Antibody variants against ribosomal protein uS8

The target was uS8, a protein of the small ribosomal subunit.

Target sequence: MTMTDPIADFLTRLRNANSAYHDEVTLPHSKLKANIAEILKREGYISDYRTEDARVGKSLVVQLKYGPSRERSIAGLRRVSKPGLRVYAKSTNLPRVLGGLGVAIISTSSGLLTDRQAARQGVGGEVLAYVW

The site comprised a loop from T92 to L101, strand residues A75, R78, Y130 and W132, and helix residues D115, R116, A119 and R120. The binder was an antibody Fv.

Starting design: VH: QVQLVQSGAEVKKPGSSVKVSCKASGYTSDFYAISWVRQAPGQGLEWIGGIYLGYDITNYNAKFQGRVTITVDKSTTTAYMELSSLRSEDTAVYFCARHSLFMGDEDDYVWGQGTTVTVSS VL: DIQMTQSPSSLSASVGDRVTITCKASQSIYSYLAWYQQKPGKAPKFLIYAASNRASGVPDRFSGSGSGTDFTLTISSLQPEDFATYFCQQYYDSSYTFGQGTKLEIK

Structure prediction before any mutation:
């Protein structure tokens, strides 16, 4: 079976692992997934990520983050733009997640940015996902 | 089409509490929020707080932190706002509103009819 | 909290007039601004989001503009049903602050 939305698969795997309180989740690596993981780390939703060699290609390993009372750092994830139904936002119509308590991940000509970064730079792009 | 129906008017004494209900008639998904906004007589709108459906996340205006509790009963699709230690300046019309968690990609903002709360001795 | 200041506090105009209401934020809110219309005894009605985008069902005569700290709502040809109070609201941060309102009276 051909994977039709690798980002949706990534977010589903994160959601499932987060719900089950797993320490890590491992999935096939891609540059786009690693760039998303970098944003998740910088924004405090995951503790770390790394790339490992696999039998074929590379794996992305994401270390999930929980508080001392088992508070999940990721409350929710939503795939927004999908193959077959792309969603774009202009710099003047960027989404806002929970009044800034969450983030939108936006693919721009300058790479992946959060909604705050995109607003500050005055750029728009494809809205990949919401995280909160 | 979703409609929000609020509970009836309340007259309360200072120091007491009030609990206003907001029932959604129709389907509401986990990606909506219920916000509470009040308007004192002859004054503007003031955001009190909100609850994000499906995630048990509440967010309160710091002015009301410690006096307000917002909850939802998903089985009845009813949100509640309870305001304690009432004072005369809490006299207002209290509105609930359902809106998207993700402002900027939805325009299905829906308001309740308002609930008048009068605080007098 | 981010303060939202509207001007004027009230104004009177005739049917057919072009009306402009301004809203100023105490710090940059980029384009995270909404406009609402409220008629006496009614709940507010959502008009504009992201500073310039009309909500579904809002007539073309309503338009919004601005970014950063300075925003305007324009009604290009005032109608009798436009008699109302208008509020701006920032949603840049979680304080969700409203402006104090502008009452529009029709002569």
């Amino acid at each position: 079976m051909t994977m039709t939305d690798p980002i949706a698969d990534f977010l589903t795997r994160l959601r499932n692992a987060n719900s089950a309180y797993h320490d890590e989740v491992t999935l096939p690596h891609s540059k786009l997934k690693a760039n998303i993981a970098e944003i998740l780390k910088r924004e405090g939703y995951i503790s770390d990520y790394r790339t490992e060699d696999a039998r074929v290609g590379k794996s992305l390993v994401v270390q999930l983050k929980y508080g001392p009372s088992r508070e999940r750092s990721i409350a929710g994830l939503r795939r927004v733009s999908k193959p077959g139904l792309r969603v774009y936002a202009k710099s003047t119509n960027l989404p806002r997640v929970l009044g800034g308590l969450g983030v939108a991940i936006i693919s721009t000509s300058s790479g992946l940015l959060t909604d705050r970064q995109a607003a500050r730079q005055g750029v728009g792009g494809e809205v990949l996902a919401y995280v909160w | 089409q979703v409609q929000l129906v609020q509970s009836g008017a309340e007259v309360k004494k200072p120091g007491s509490s009030v609990k206003v209900s907001c029932k959604a008639s129709g389907y509401t998904s986990d990606f909506y929020a219920i916000s509470w906004v009040r308007q004192a007589p002859g004054q503007g709108l003031e955001w009190i707080g909100g609850i994000y459906l499906g995630y048990d996340i509440t967010n309160y205006n710091a002015k009301f932190q410690g006096r307000v509790t917002i909850t939802v009963d998903k089985s009845t699709t009813t949100a509640y706002m309870e305001l304690s230690s009432l004072r005369s300046e809490d006299t207002a019309v209290y509105f609930c509103a359902r809106h998207s968690l993700f402002m900027g990609d939805e325009d299905d903002y829906v308001w309740g009819q308002g609930t008048t709360v009068t605080v007098s001795s | 909290d981010i303060q939202m200041t509207q001007s004027p506090s009230s104004l009177s105009a005739s049917v057919g007039d072009r009306v402009t209401i301004t809203c100023k934020a105490s710090q940059s809110i980029y384009s995270y601004l909404a406009w609402y219309q409220q008629k006496p005894g009614k709940a507010p009605k959502f008009l504009i989001y992201a500073a310039s985008n009309r909500a579904s069902g809002v007539p073309d005569r309503f338009s919004g503009s601005g970014s950063g700290t300075d925003f305007t709502l324009t009604i290009s040809s005032l109608q009798p049903e436009d008699f109302a109070t208008y509020f701006c609201q920032q949603y840049y941060d979680s304080s969700y602050t409203f402006g104090q309102g502008t009452k529009l009276e029709i002569k």

H: and L: mark the binder's heavy and light chains, target residues have no prefix, and numbering is sequential along each chain. Structures and binding changes alike came from a model's prediction of each variant's interface, not from measurement.

Design 1 changed F to W at position H:102 and Y to W at L:32. Predicted binding was much stronger, making it the incumbent, or best so far. L:W32 stayed against R96, hydrogen bonded to the backbone of L94 instead of P95, and reached D115 and A119. H:W102 kept R78, Y130 and W132 but lost V97, while H:M103 lost its backbone bond to R96. The broader ring at L:32 may have helped by spanning loop and helix.

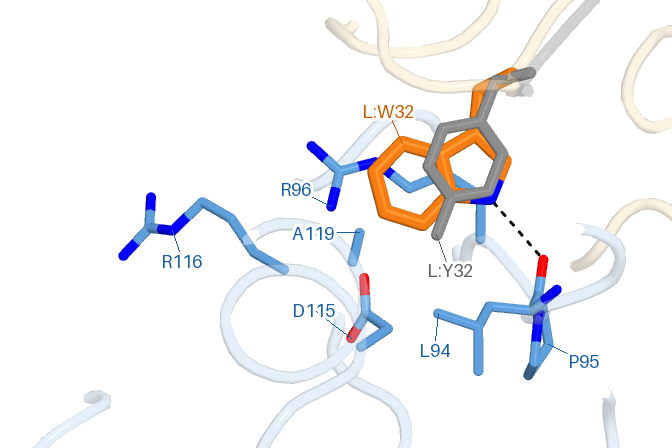
Y to W at L:32 near L94, R96, D115 and A119, with the old side chain gray, the new orange and the target blue. The close-ups each come from a single predicted structure, whose polar contacts are dashed; the text follows the consensus of the predictions, so the two can differ.

Design 2, with W to S at H:102 and Y to S at L:92, had much weaker predicted binding than the incumbent. The model could not place it reliably. Serine was probably too small to replace rings that had rested on R78, Y130 and W132, and on R96, respectively.

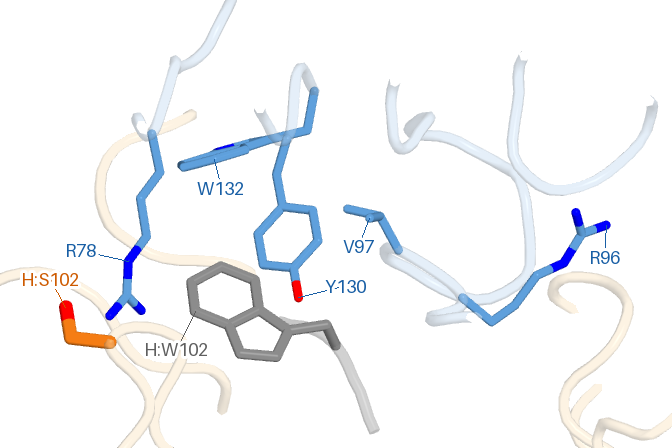
W to S at H:102, overlaid on the earlier pose near R78, Y130 and W132.

Design 3 combined Y to R at L:49, Y to Q at L:91 and D to G at L:93. Predicted binding weakened sharply, and the pose was uncertain. L:Y91 had lain against R96, whereas L:Y49 and L:D93 only grazed N93 and G99, so the ring at L:91 was plausibly the greatest loss.

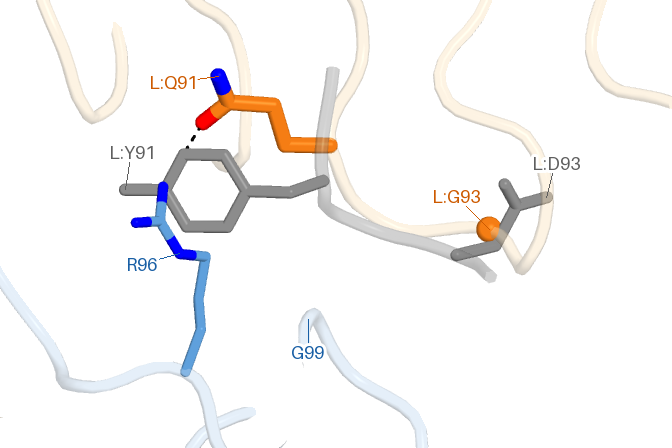
Y to Q at L:91 and D to G at L:93, near R96 and G99.

Design 4 changed L to I at H:101, W to F at H:102 and D to A at H:105, and became the incumbent with stronger predicted binding. H:I101 preserved leucine's contacts with L98 and W132. H:F102 regained V97, and the H:M103 backbone bond to R96 returned, suggesting that the smaller ring fitted better. H:A105 brushed P95 and Y130, where aspartate had made no lasting contact in the previous incumbent.

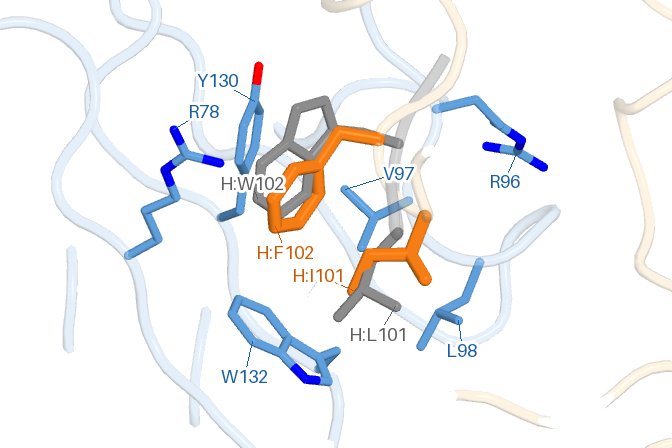
W to F at H:102 and L to I at H:101, near V97, L98 and W132.

Design 5 carried Y to F at H:55, Y to D at L:30 and N to S at L:53. Binding was predicted to be much weaker, and no dependable pose emerged. H:Y55 had touched A75, and L:N53 had skimmed T92 and N93. The most drastic chemical change was at L:30, where a short acid replaced a ring covering A119 and R120.

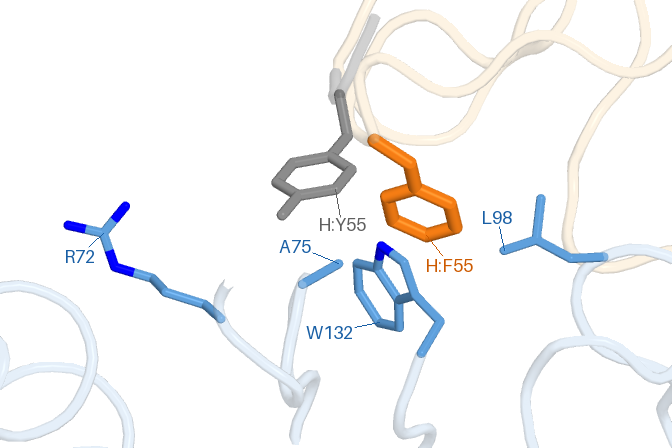
Y to F at H:55, overlaid on the earlier pose near A75 and W132.

In design 6, F to Y at both H:31 and H:102 gave weaker predicted binding. H:Y31 still met R78 and W132. H:Y102 gained a hydrogen bond to R78 but lost W132, so the added hydroxyl may have drawn the ring away from more useful aromatic packing.

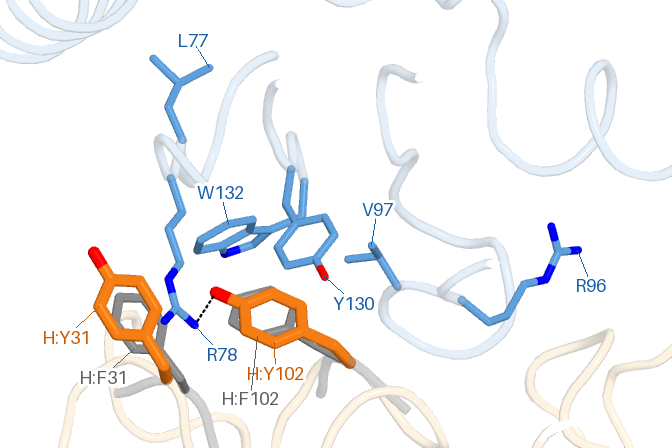
F to Y at H:31 and H:102, near R78, Y130 and W132.

Design 7 changed E to M at H:106, D to P at L:93 and Y to F at L:96. Predicted binding was far weaker. The mutations removed an acid paired with R78 and a hydroxyl suited to bonding the G99 backbone, and put a rigid proline beside G99. Without a trustworthy pose, any of these could have been responsible.

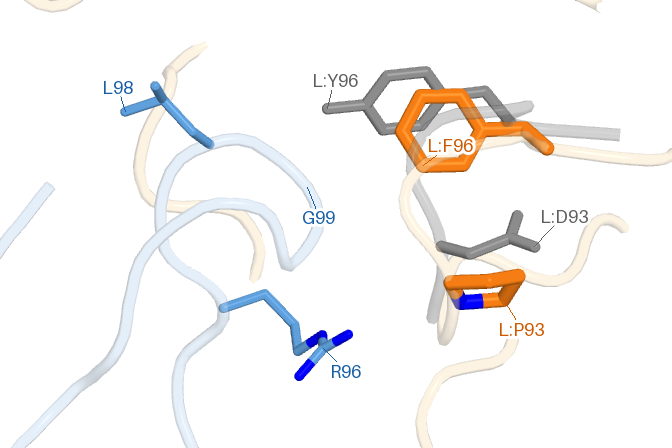
Y to F at L:96 and D to P at L:93, near L98 and G99.

Design 8 brought F to I at H:31, Y to I at H:52 and Y to F at H:55. With stronger predicted binding, it replaced the incumbent. H:I31 kept W132 but left R78. H:I52 settled against L98, which tyrosine had no longer held steadily, and H:F55 reached W132 as well as A75. Better nonpolar packing was a likely explanation.

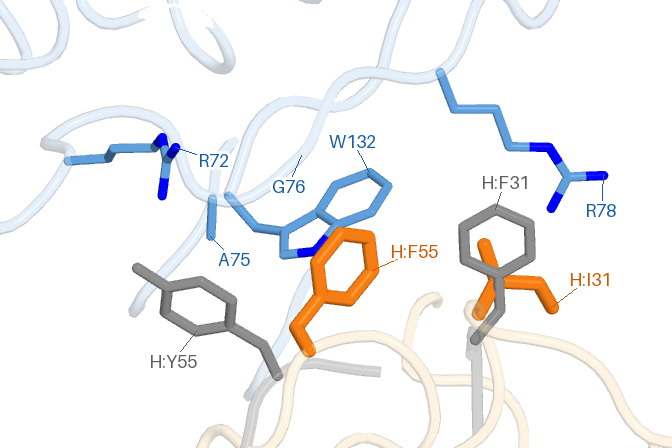
Y to F at H:55 and F to I at H:31, near A75, R78 and W132.

Design 9 changed I to E at H:31, F to H at H:55 and M to E at H:103. Predicted binding grew stronger, and it became the incumbent. H:E31 formed a salt bridge with R78 while retaining W132. H:E103 kept the backbone bond to R96, leaned on L98 and added hydrogen bonds to the L98 and G99 backbone, whose amides can suit a carboxylate. These gains presumably outweighed any cost of H:H55 keeping A75 but losing W132.

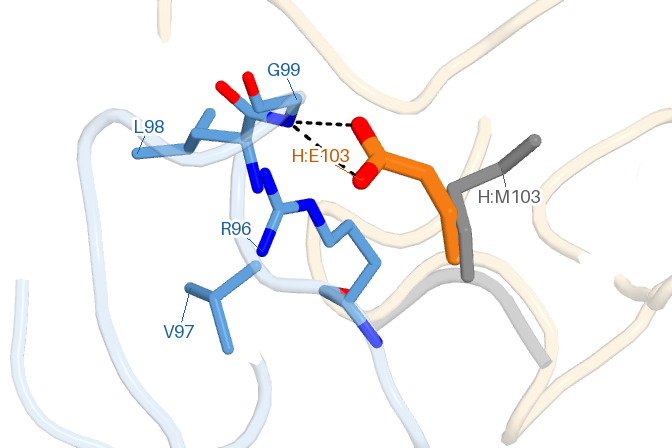
M to E at H:103, near R96, L98 and G99.

For design 10, with E to F at H:31, E to P at H:103 and Y to I at L:91, predicted binding was much weaker. No clear pose was found. It gave up an acid facing R78 and a ring against R96, and proline offered neither glutamate's carboxylate nor a backbone amide hydrogen for bonding to the target loop.

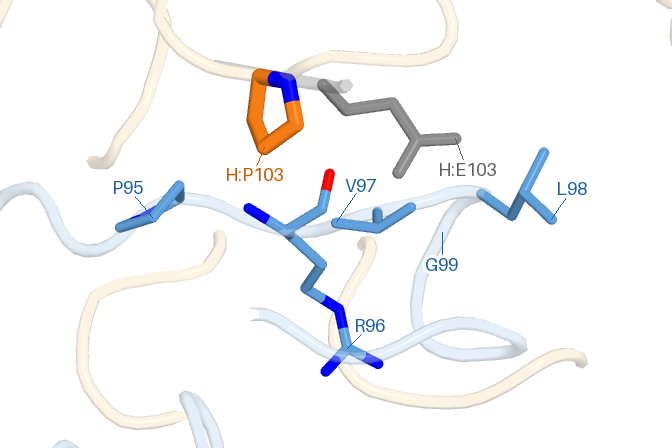
E to P at H:103, near the target loop from P95 to G99.

Design 11 combined H to F at H:55, I to L at H:101 and Y to D at L:30. Much weaker predicted binding followed, with the pose unresolved. H:F55, by A75, and H:L101, by L98, had both served in earlier incumbents. Suspicion therefore fell on L:D30, shared with design 5: a possible attraction to R120 apparently could not replace tyrosine's packing on the helix.

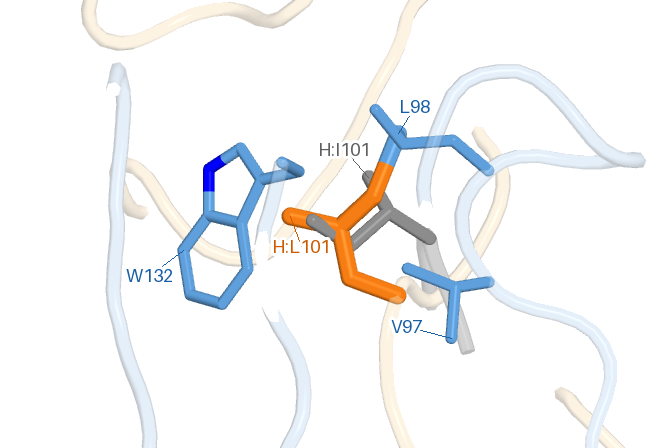
I to L at H:101, near V97, L98 and W132.

Design 12 changed E to W at H:31, F to V at H:102 and Y to E at L:91, leaving predicted binding far weaker. Its placement was unreliable. Tryptophan could not keep the R78 salt bridge, valine was probably too short to span R78, V97, Y130 and W132, and glutamate lacked the flat face that had met R96.

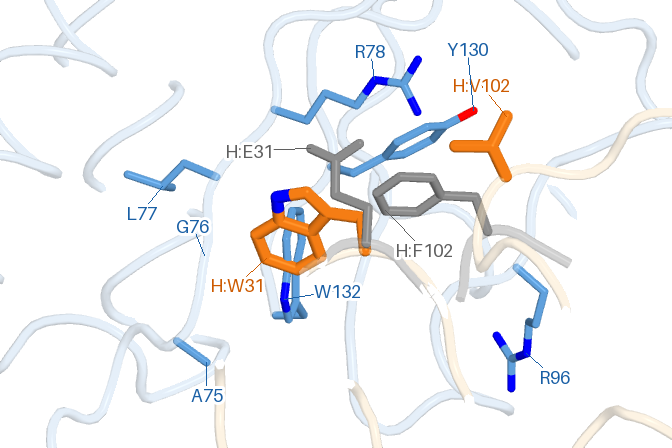
F to V at H:102 and E to W at H:31, overlaid on the earlier pose near R78, Y130 and W132.

Design 13 paired Y to V at L:30 with A to S at L:50, and predicted binding was weaker. L:S50 added a hydrogen bond to N93, but L:V30 held A119 without reaching R120, and L:Y92 lost a hydrogen bond to R116. The new bond seemingly did not offset the reduced contact with the helix.

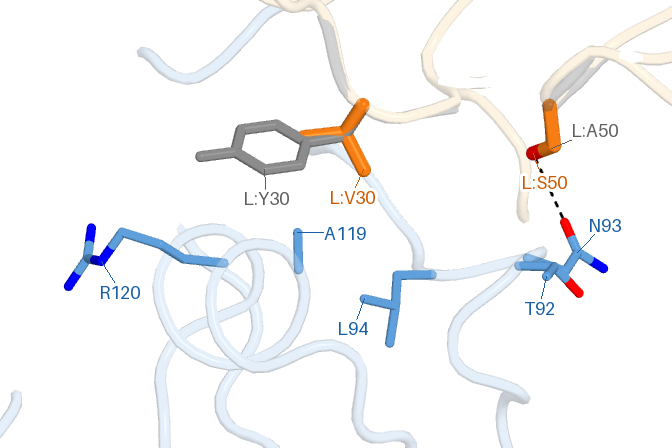
A to S at L:50 and Y to V at L:30, near N93, A119 and R120.

In design 14, H to F at H:55, E to P at H:103 and Y to G at L:30 made predicted binding much weaker. H:F55 stayed on A75, but H:P103 lost glutamate's hydrogen bonds and only grazed R96, and L:G30 left the helix. H:I101 also lost its bond to L98, H:F102 lost V97 and H:E31 lost W132, suggesting a wider loosening.

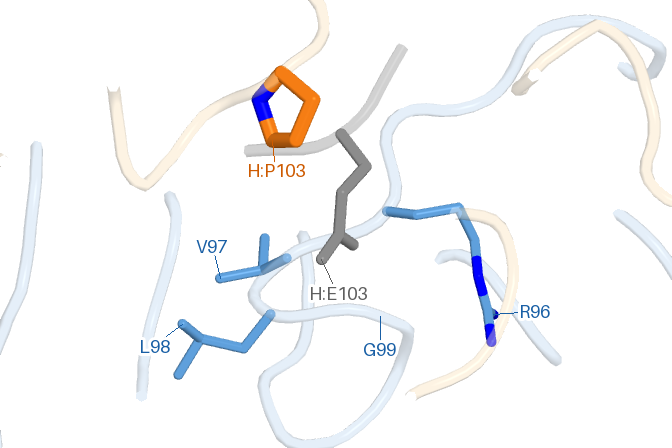
E to P at H:103, near R96, V97, L98 and G99.

Design 15 changed H to I at H:55 and Y to A at L:96. Predicted binding was much weaker, with no settled pose. Alanine could not reproduce tyrosine's hydrogen bonds to the L98 and G99 backbone, though branched isoleucine may also have fitted poorly by A75.

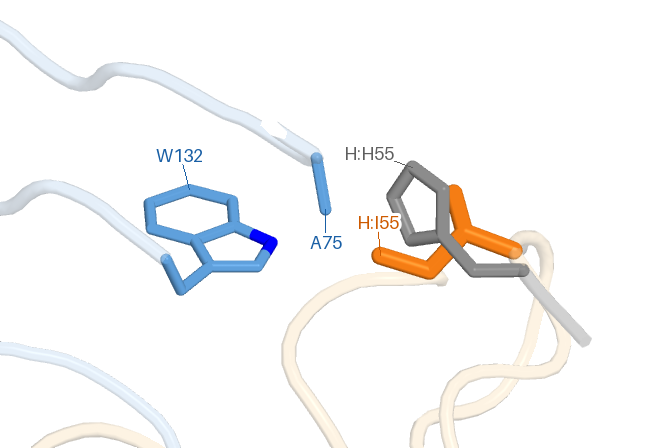
H to I at H:55, near A75 and W132.

Design 9 was the best overall, with much stronger predicted binding than the start. It differed by H:E31, H:I52, H:H55, H:I101, H:E103, H:A105 and L:W32.

Final design: VH: QVQLVQSGAEVKKPGSSVKVSCKASGYTSDEYAISWVRQAPGQGLEWIGGIILGHDITNYNAKFQGRVTITVDKSTTTAYMELSSLRSEDTAVYFCARHSIFEGAEDDYVWGQGTTVTVSS VL: DIQMTQSPSSLSASVGDRVTITCKASQSIYSWLAWYQQKPGKAPKFLIYAASNRASGVPDRFSGSGSGTDFTLTISSLQPEDFATYFCQQYYDSSYTFGQGTKLEIK

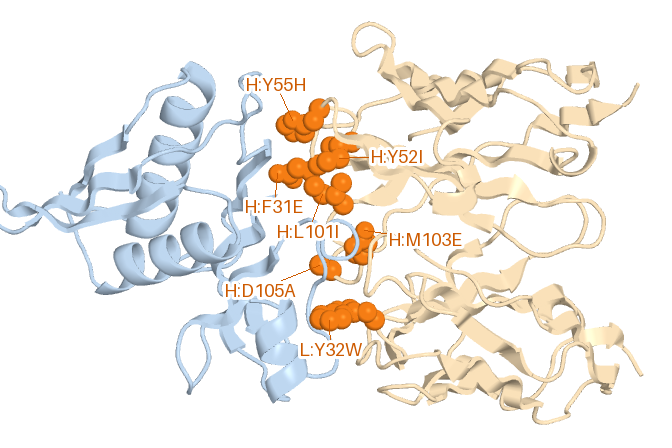
The final complex, with the target pale blue, the binder pale orange and side chains that differ from the start as orange spheres.

Because mutations always came in groups, preferences at single positions remained inferences. Along the target loop, the predictions favored hydrogen bonds to the backbone from H:I101, H:E103, L:S94 and L:Y96, aliphatic side chains at H:52 and H:101 against L98, and aromatic rings at L:32, L:91 and L:92 around R96. On the strands they favored phenylalanine at H:102, with acids at H:31 and H:106 for R78, and on the helix, tyrosine at L:30 and tryptophan at L:32. They disfavored designs with proline at H:103, small residues or tyrosine at H:102, or replacements for the tyrosines at L:30, L:91, L:92 and L:96.